A loop phenylalanine, flanked by a glutamate on one side and a short hydrophobic helix on the other, is the landmark of this site on a STAS domain-containing protein from Pseudonocardia. The starting binder, a 77-residue helical minibinder, meets it with helices 2 and 3.

Target sequence: MEEARPVHPPEPVTSSAREYSRDGLAEMLAVRPAPGLALLMLFGEIDLTGSADVGAWVEGQEADRVVLDLSDVGFVAARAARRLAEAQQTLRRRGSVVRVVVSGNPVLSRVLRLVGSFDLYDSVAAACR

Starting binder: SKEEIVKSLKKLLVEAEDLHNKKADEGDEENAKVLKRAIDNIRQAIDLLNDTDDDEDAMQLGSDVIDDSEETINKLR

In silico complex, binder last:
């Protein structure tokens, strides 16, 4: 997975993006770098007001493997983390493998461990393998 | 203990709020945002600790937030 420093924001190369912007909440981008793989990138913060939209967006993805990249997310409210756990369960029931990336954020990692059974990875490269 | 962690978090919350208000008053939007994130983490840790009994993950979250908040406050003080 390249972080290749594009002069642009993290726009998708091969797929459409979906984004939401609310009072400092996360922006959401989806890319499909390989067949059967959806890389869902979130930025900013996921608080209570954005949790339903983020959850619905994640659980609506159709891919054999869904990688949720939280590397650029600074804060996730516990209710939002619980909603993400529900989205993960929905995807798993459909047969998807779900992986979550948290890089260099032990507080966020701990919140995720507290609220759900997430499959946590340190990097997008590892999660996308 | 849970009680000691919550007490430390409450003390750090006051310090972070004061420093946030100072940075906001100075127009330092970047550092005010960093402090807002710390405040959000502290408040959430207190809530989770009060909602769970003897949960080692909640206790460790509290300790992690204490460490993170102390580092942030010390850098921006």

All structures and binding outcomes are computational estimates, and none has been measured. Each mutant is built on and compared with the reference, the best design so far. Mutated residues belong to the binder, and their contact partners to the target.

Mutant Q44V+L61E+D64E alters Gln44, which lies against Phe75, Ala77 and Ala78 and hydrogen-bonds to the Val76 and Ala78 backbone; Leu61, which touches Arg110 and Val111; and Asp64, which pairs with Arg110. For predicted binding, the combination is strongly detrimental. No reliable pose emerges. Valine cannot make glutamine's side-chain hydrogen bonds, a possible but unisolated cause.

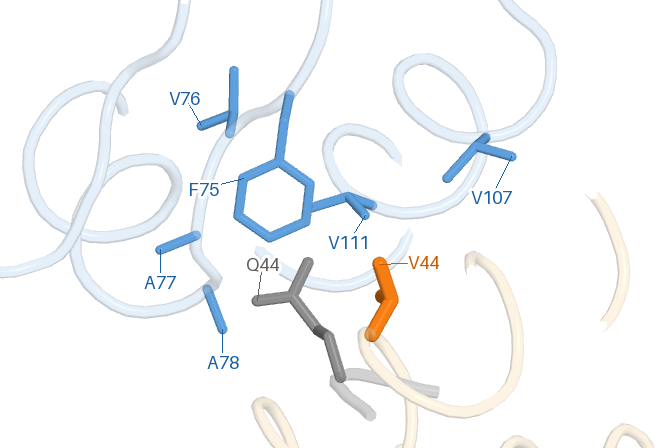
Q44V near target Phe75, Val76 and Ala78, with the old side chain gray, the new one orange and target residues blue. These views use one predicted model apiece and draw its polar contacts as dashes; the text goes by what most predictions agree on, which may be fewer bonds.

In E26A+R37F+N41D+T72I, Arg37 starts out paired with Glu45 and touching Gly74, Asn41 rests on Val107, and Glu26 and Thr72 have no steady partner. The computed effect is unfavorable. The binder adopts a different pose, with Phe37 against Val107 and Val111, Asp41 hydrogen-bonded to the Ala78 and Arg79 backbone, and Ile72 grazing Ala78. This arrangement appears to fit less well.

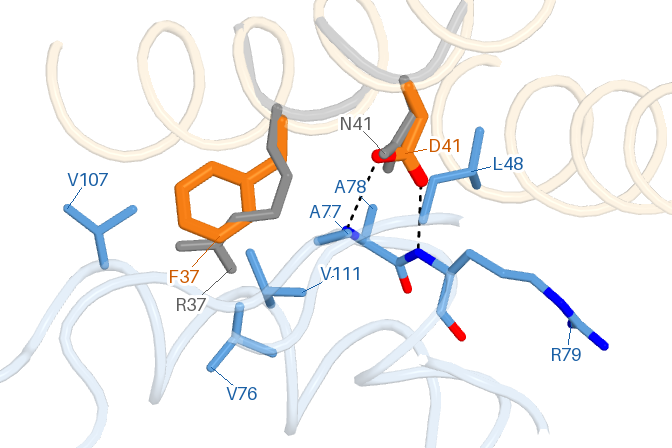
N41D and R37F near target Ala78, Arg79, Val107 and Val111, with the old binder laid onto the new pose.

D40A+N41R+L48A+D64V replaces Asp40, on Phe75 and near the like-charged Glu45; Asn41, on Val107; Leu48, on Ala78 and Leu114; and Asp64, the partner of Arg110. In silico, affinity declines sharply. The complex cannot be modelled reliably, perhaps because hydrophobic contact and a salt bridge are removed together.

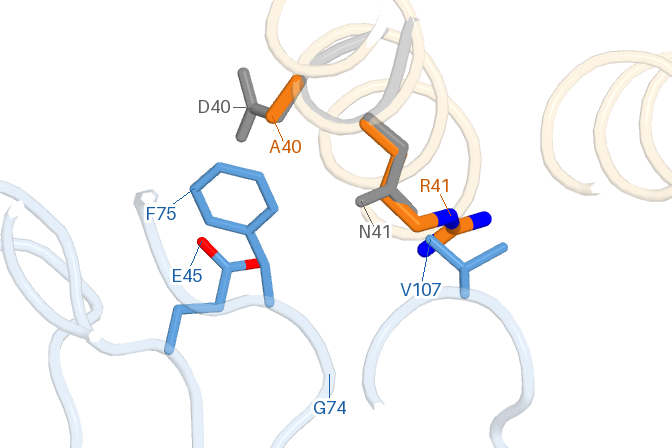
N41R and D40A near target Glu45, Phe75 and Val107, with the mutant laid onto the earlier pose.

R37H+N41Y+D57L+Q60E changes Arg37 at Glu45 and Gly74, Asn41 at Val107, Asp57 at the fringe of Arg110 and Leu114, and Gln60 at Arg110. Set against the reference, its predicted binding is far inferior. Without a dependable pose, the cause remains unassigned.

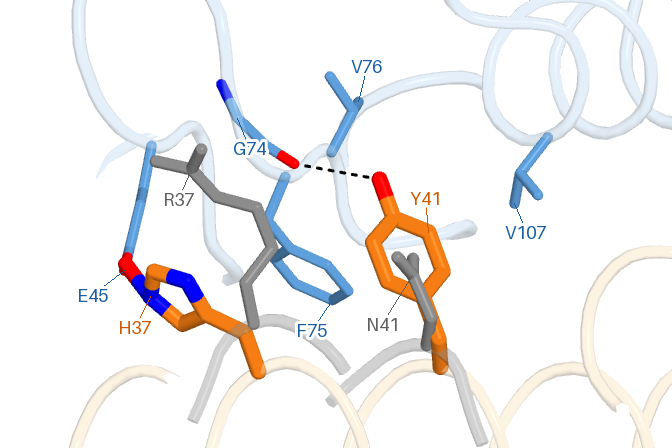
N41Y and R37H near target Glu45, Gly74, Phe75 and Val107.

L61E alone puts an acid in place of the helix 3 leucine touching Arg110 and Val111. It leaves the modelled grip essentially unchanged and is not kept. Glu61 retains only Arg110, while the pose shifts and binder Arg43 gains a salt bridge to Glu45, possibly in compensation. L61E by itself therefore does not account for the first mutant's result.

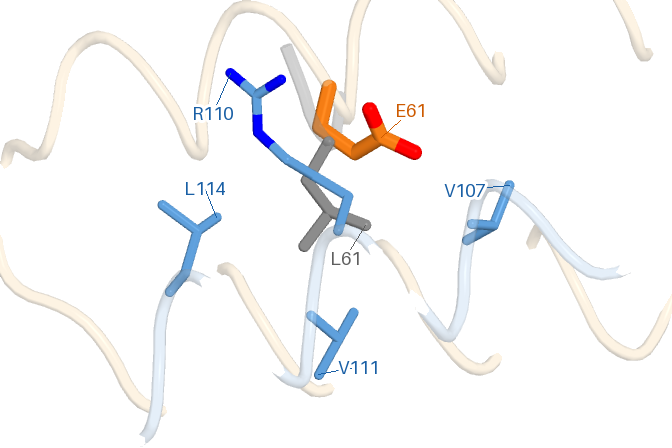
L61E near target Arg110 and Val111.

R37I removes the helix 2 arginine that pairs with Glu45 and touches Gly74. It raises predicted affinity and becomes the reference. Ile37 lies against those same residues, so this salt bridge appears dispensable, although the contacts do not explain the gain.

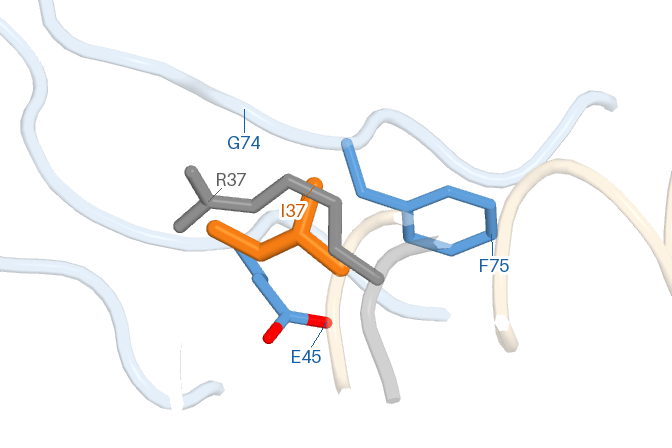
R37I near target Glu45, Gly74 and Phe75.

K7S+E26A+I37K changes two helix 1 residues without steady partners, along with Ile37 at Glu45 and Gly74. The set is predicted to be beneficial and is carried forward. Lys37 hydrogen-bonds to Asn105 in a shifted pose, where binder Arg43 takes over the Glu45 salt bridge from binder Lys36 and also reaches Phe75. The new register may be responsible, but no single mutation can be credited.

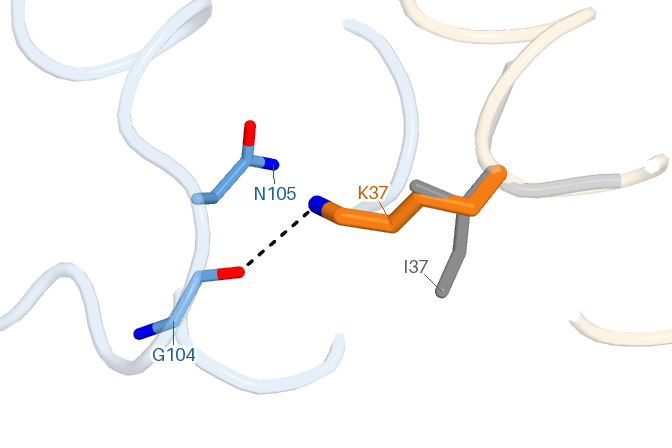
I37K near target Gly104 and Asn105, with the old binder laid onto the new pose.

R43M replaces that arginine, which bridges to Glu45 and leans on Phe75. Its computed effect is unfavorable. Met43 preserves the Phe75 contact but cannot pair with Glu45, suggesting that the positive charge matters here.

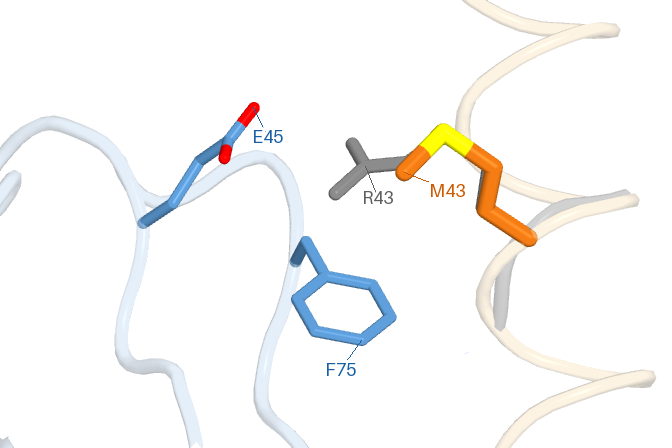
R43M near target Glu45 and Phe75.

N21D+D40Y+D47N alters Asn21, outside the interface; Asp40, beside Gly74 and Glu45; and Asp47, which touches Phe75 and Ala77 and hydrogen-bonds to the Ala78 backbone. Modelled affinity is on par with the reference, which stands. Asn47 reproduces the aspartate's contacts. Tyr40 hydrogen-bonds to Glu45 and covers Gly74 and Phe75, but binder Lys37 releases Asn105, so gains and losses may cancel.

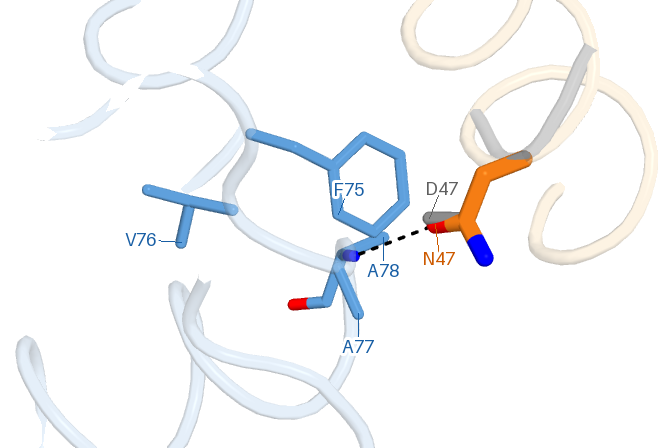
D47N near target Phe75, Ala77 and Ala78.

D40N+N41D+D47S+S69A revisits Asp40 near Glu45 and Gly74, Asn41 on Val107, and Asp47 at Phe75, Ala77 and Ala78; Ser69 has no steady partner. Predicted binding is superior, and this mutant becomes the reference. Asn40 keeps Gly74 without the like charge near Glu45, Asp41 stays on Val107, and Ser47 retains Phe75 and the Ala78 hydrogen bond. Binder Asp51 and Thr52 gain hydrogen bonds to Arg82, while Lys37 loses Asn105. Reduced repulsion and closer seating are plausible, unseparated contributors.

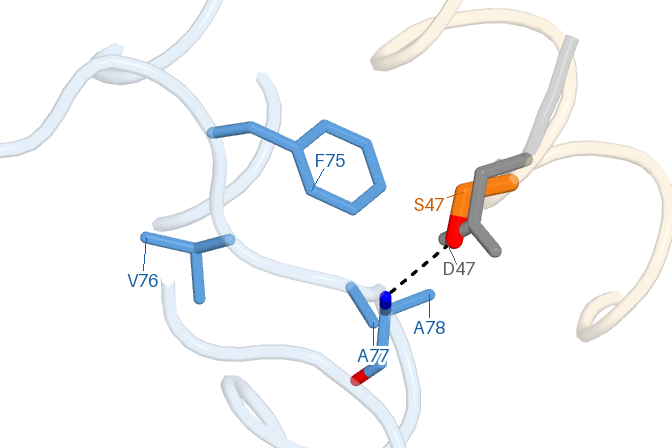
D47S near target Phe75, Ala77 and Ala78.

N40M+D51P+L61I+D64N replaces Asn40 at Gly74, Leu61 and Asp64 at Arg110, and Asp51, which touches Ala78, pairs with Arg79 and Arg82, and hydrogen-bonds to Arg82 through its backbone. The modelled grip loosens greatly, and no trustworthy pose remains. Acids facing target arginines are lost, and proline may also distort the end of helix 2.

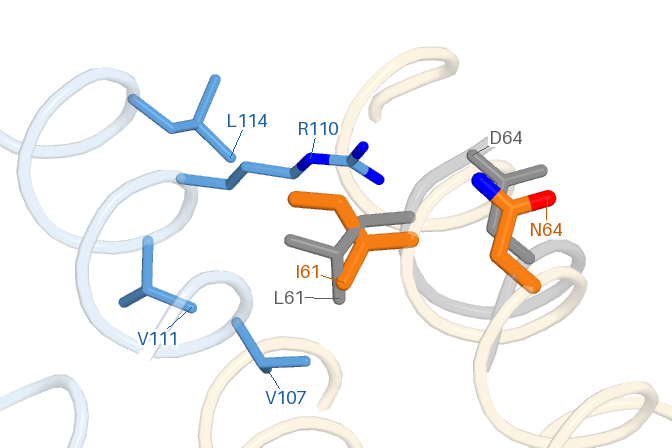
L61I and D64N near target Arg110 and Val111.

R43I+D51E+L61I+D64A changes Arg43 at Glu45 and Phe75, Asp51 at Ala78, Arg79 and Arg82, and Leu61 and Asp64 at Arg110. It lowers predicted affinity steeply. Ile43 keeps only Phe75, Glu51 keeps only Ala78, and Ala64 merely brushes Arg110. Ile61 adds Val111, but extra nonpolar contact apparently cannot replace the salt bridges.

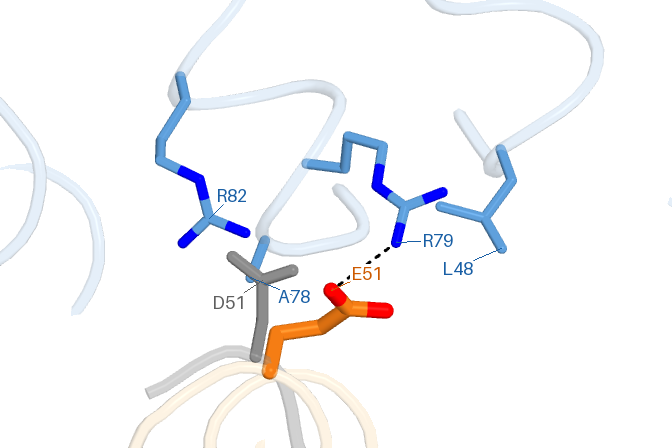
D51E near target Ala78, Arg79 and Arg82.

S47E lengthens the serine that touches Phe75 and hydrogen-bonds to the Ala78 backbone. For predicted binding, it is detrimental. Glu47 keeps these contacts and adds Ala77, but binder Asp51 loses Arg79 and Thr52 loses Arg82. A side chain longer than serine, aspartate or asparagine may unseat the end of helix 2.

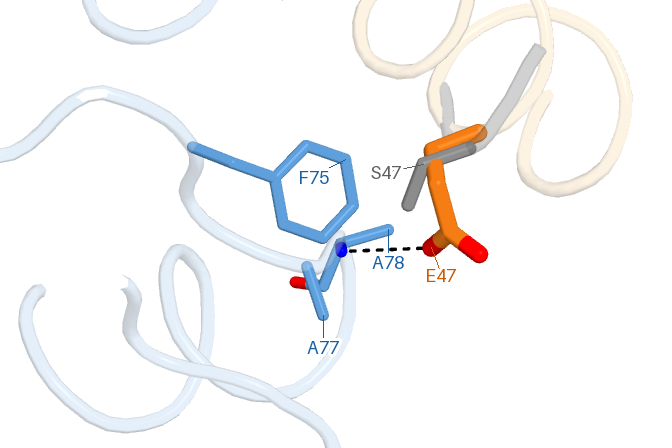
S47E near target Phe75, Ala77 and Ala78.

D41Y+R43L+D51E+D57M alters Asp41 on Val107, Arg43 at Glu45 and Phe75, Asp51 at Ala78, Arg79 and Arg82, and Asp57 on Leu114. The computed effect is highly unfavorable. Tyr41 and Met57 keep their predecessors' partners, but Leu43 gives up Glu45, and Glu51 holds Ala78 and Arg79 without Arg82. The missing charge pairs are the likeliest explanation.

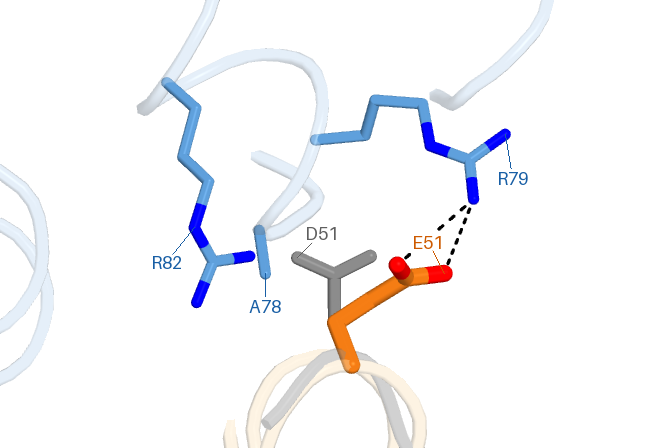
D51E near target Ala78, Arg79 and Arg82.

S7A changes a helix 1 serine with no steady target contact. In silico, affinity matches the reference, which is retained. Ala7 likewise stays clear of the target.

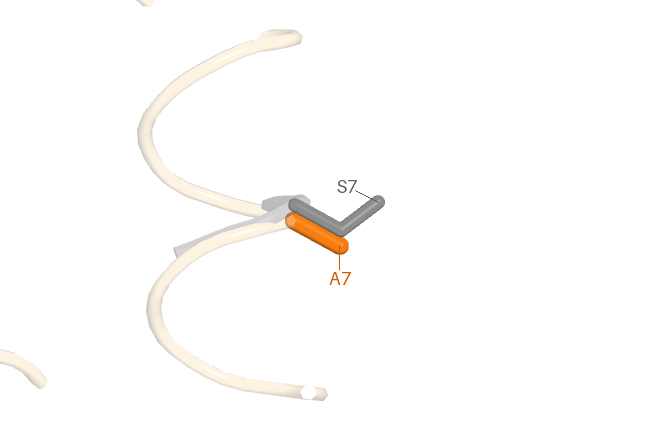
S7A, with no target residue close enough to be drawn.

R43A+D57L+L61H replaces Arg43 at Glu45 and Phe75, Asp57 at Leu114, and Leu61 at Arg110. Its predicted binding is far inferior, with no credible pose. Losing Arg43 probably contributes, as R43M suggests, though the helix 3 mutations may add to the cost.

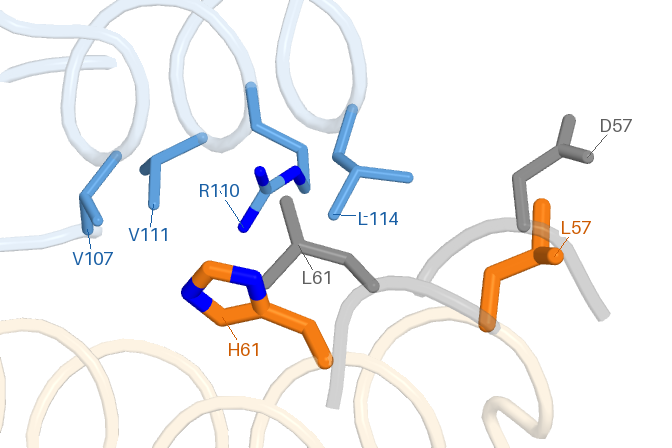
L61H and D57L near target Arg110, Val111 and Leu114.

D67A removes a helix 3 acid that has no steady partner. It leaves the modelled grip about the same and is not adopted. Ala67 also makes no lasting contact, consistent with a position outside the interface.

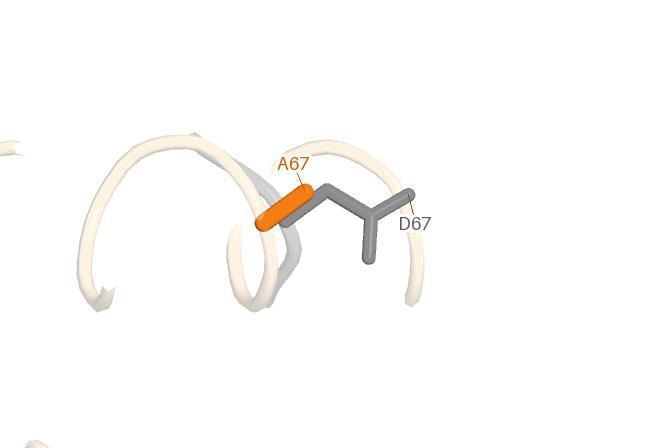
D67A, with no target residue close enough to be drawn.

The best design overall carries K7S+E26A+R37K+D40N+N41D+D47S+S69A. It is predicted to bind far better than the starting binder, through a confidently modelled interface.

Final binder: SKEEIVSSLKKLLVEAEDLHNKKADAGDEENAKVLKKAINDIRQAISLLNDTDDDEDAMQLGSDVIDDAEETINKLR

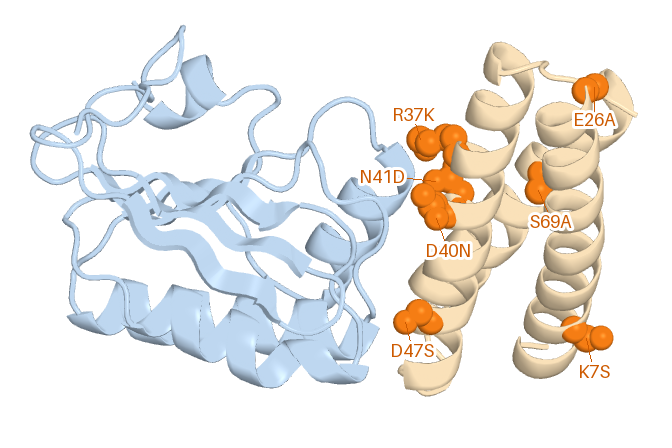
The final complex, with the target pale blue, the binder pale orange and side chains that differ from the start shown as orange spheres.

The predictions favor a binder that covers the target's Phe75, Val107 and Val111 and matches the charges around them. On helix 2, position 43 is best served by arginine, which reaches both Glu45 and Phe75, and position 47 by a short polar residue that hydrogen-bonds to the Ala78 backbone. Single mutations support both preferences. Binder Gln44 satisfies the Val76 backbone while contacting the hydrophobic patch, helped by Leu48 on Val111 and Val65 on Val107.

Aspartate appears preferable at binder position 51, facing Arg79 and Arg82, and at 64, facing Arg110, while an uncharged residue at 40 avoids repelling Glu45. These preferences rest on combined mutations and are less certain. Positions 7 and 67 tolerate alanine, and 61 tolerated glutamate in the starting design. The predictions argue against nonpolar replacements for Arg43, a long acid at 47, and mutation sets that strip the peripheral salt bridges.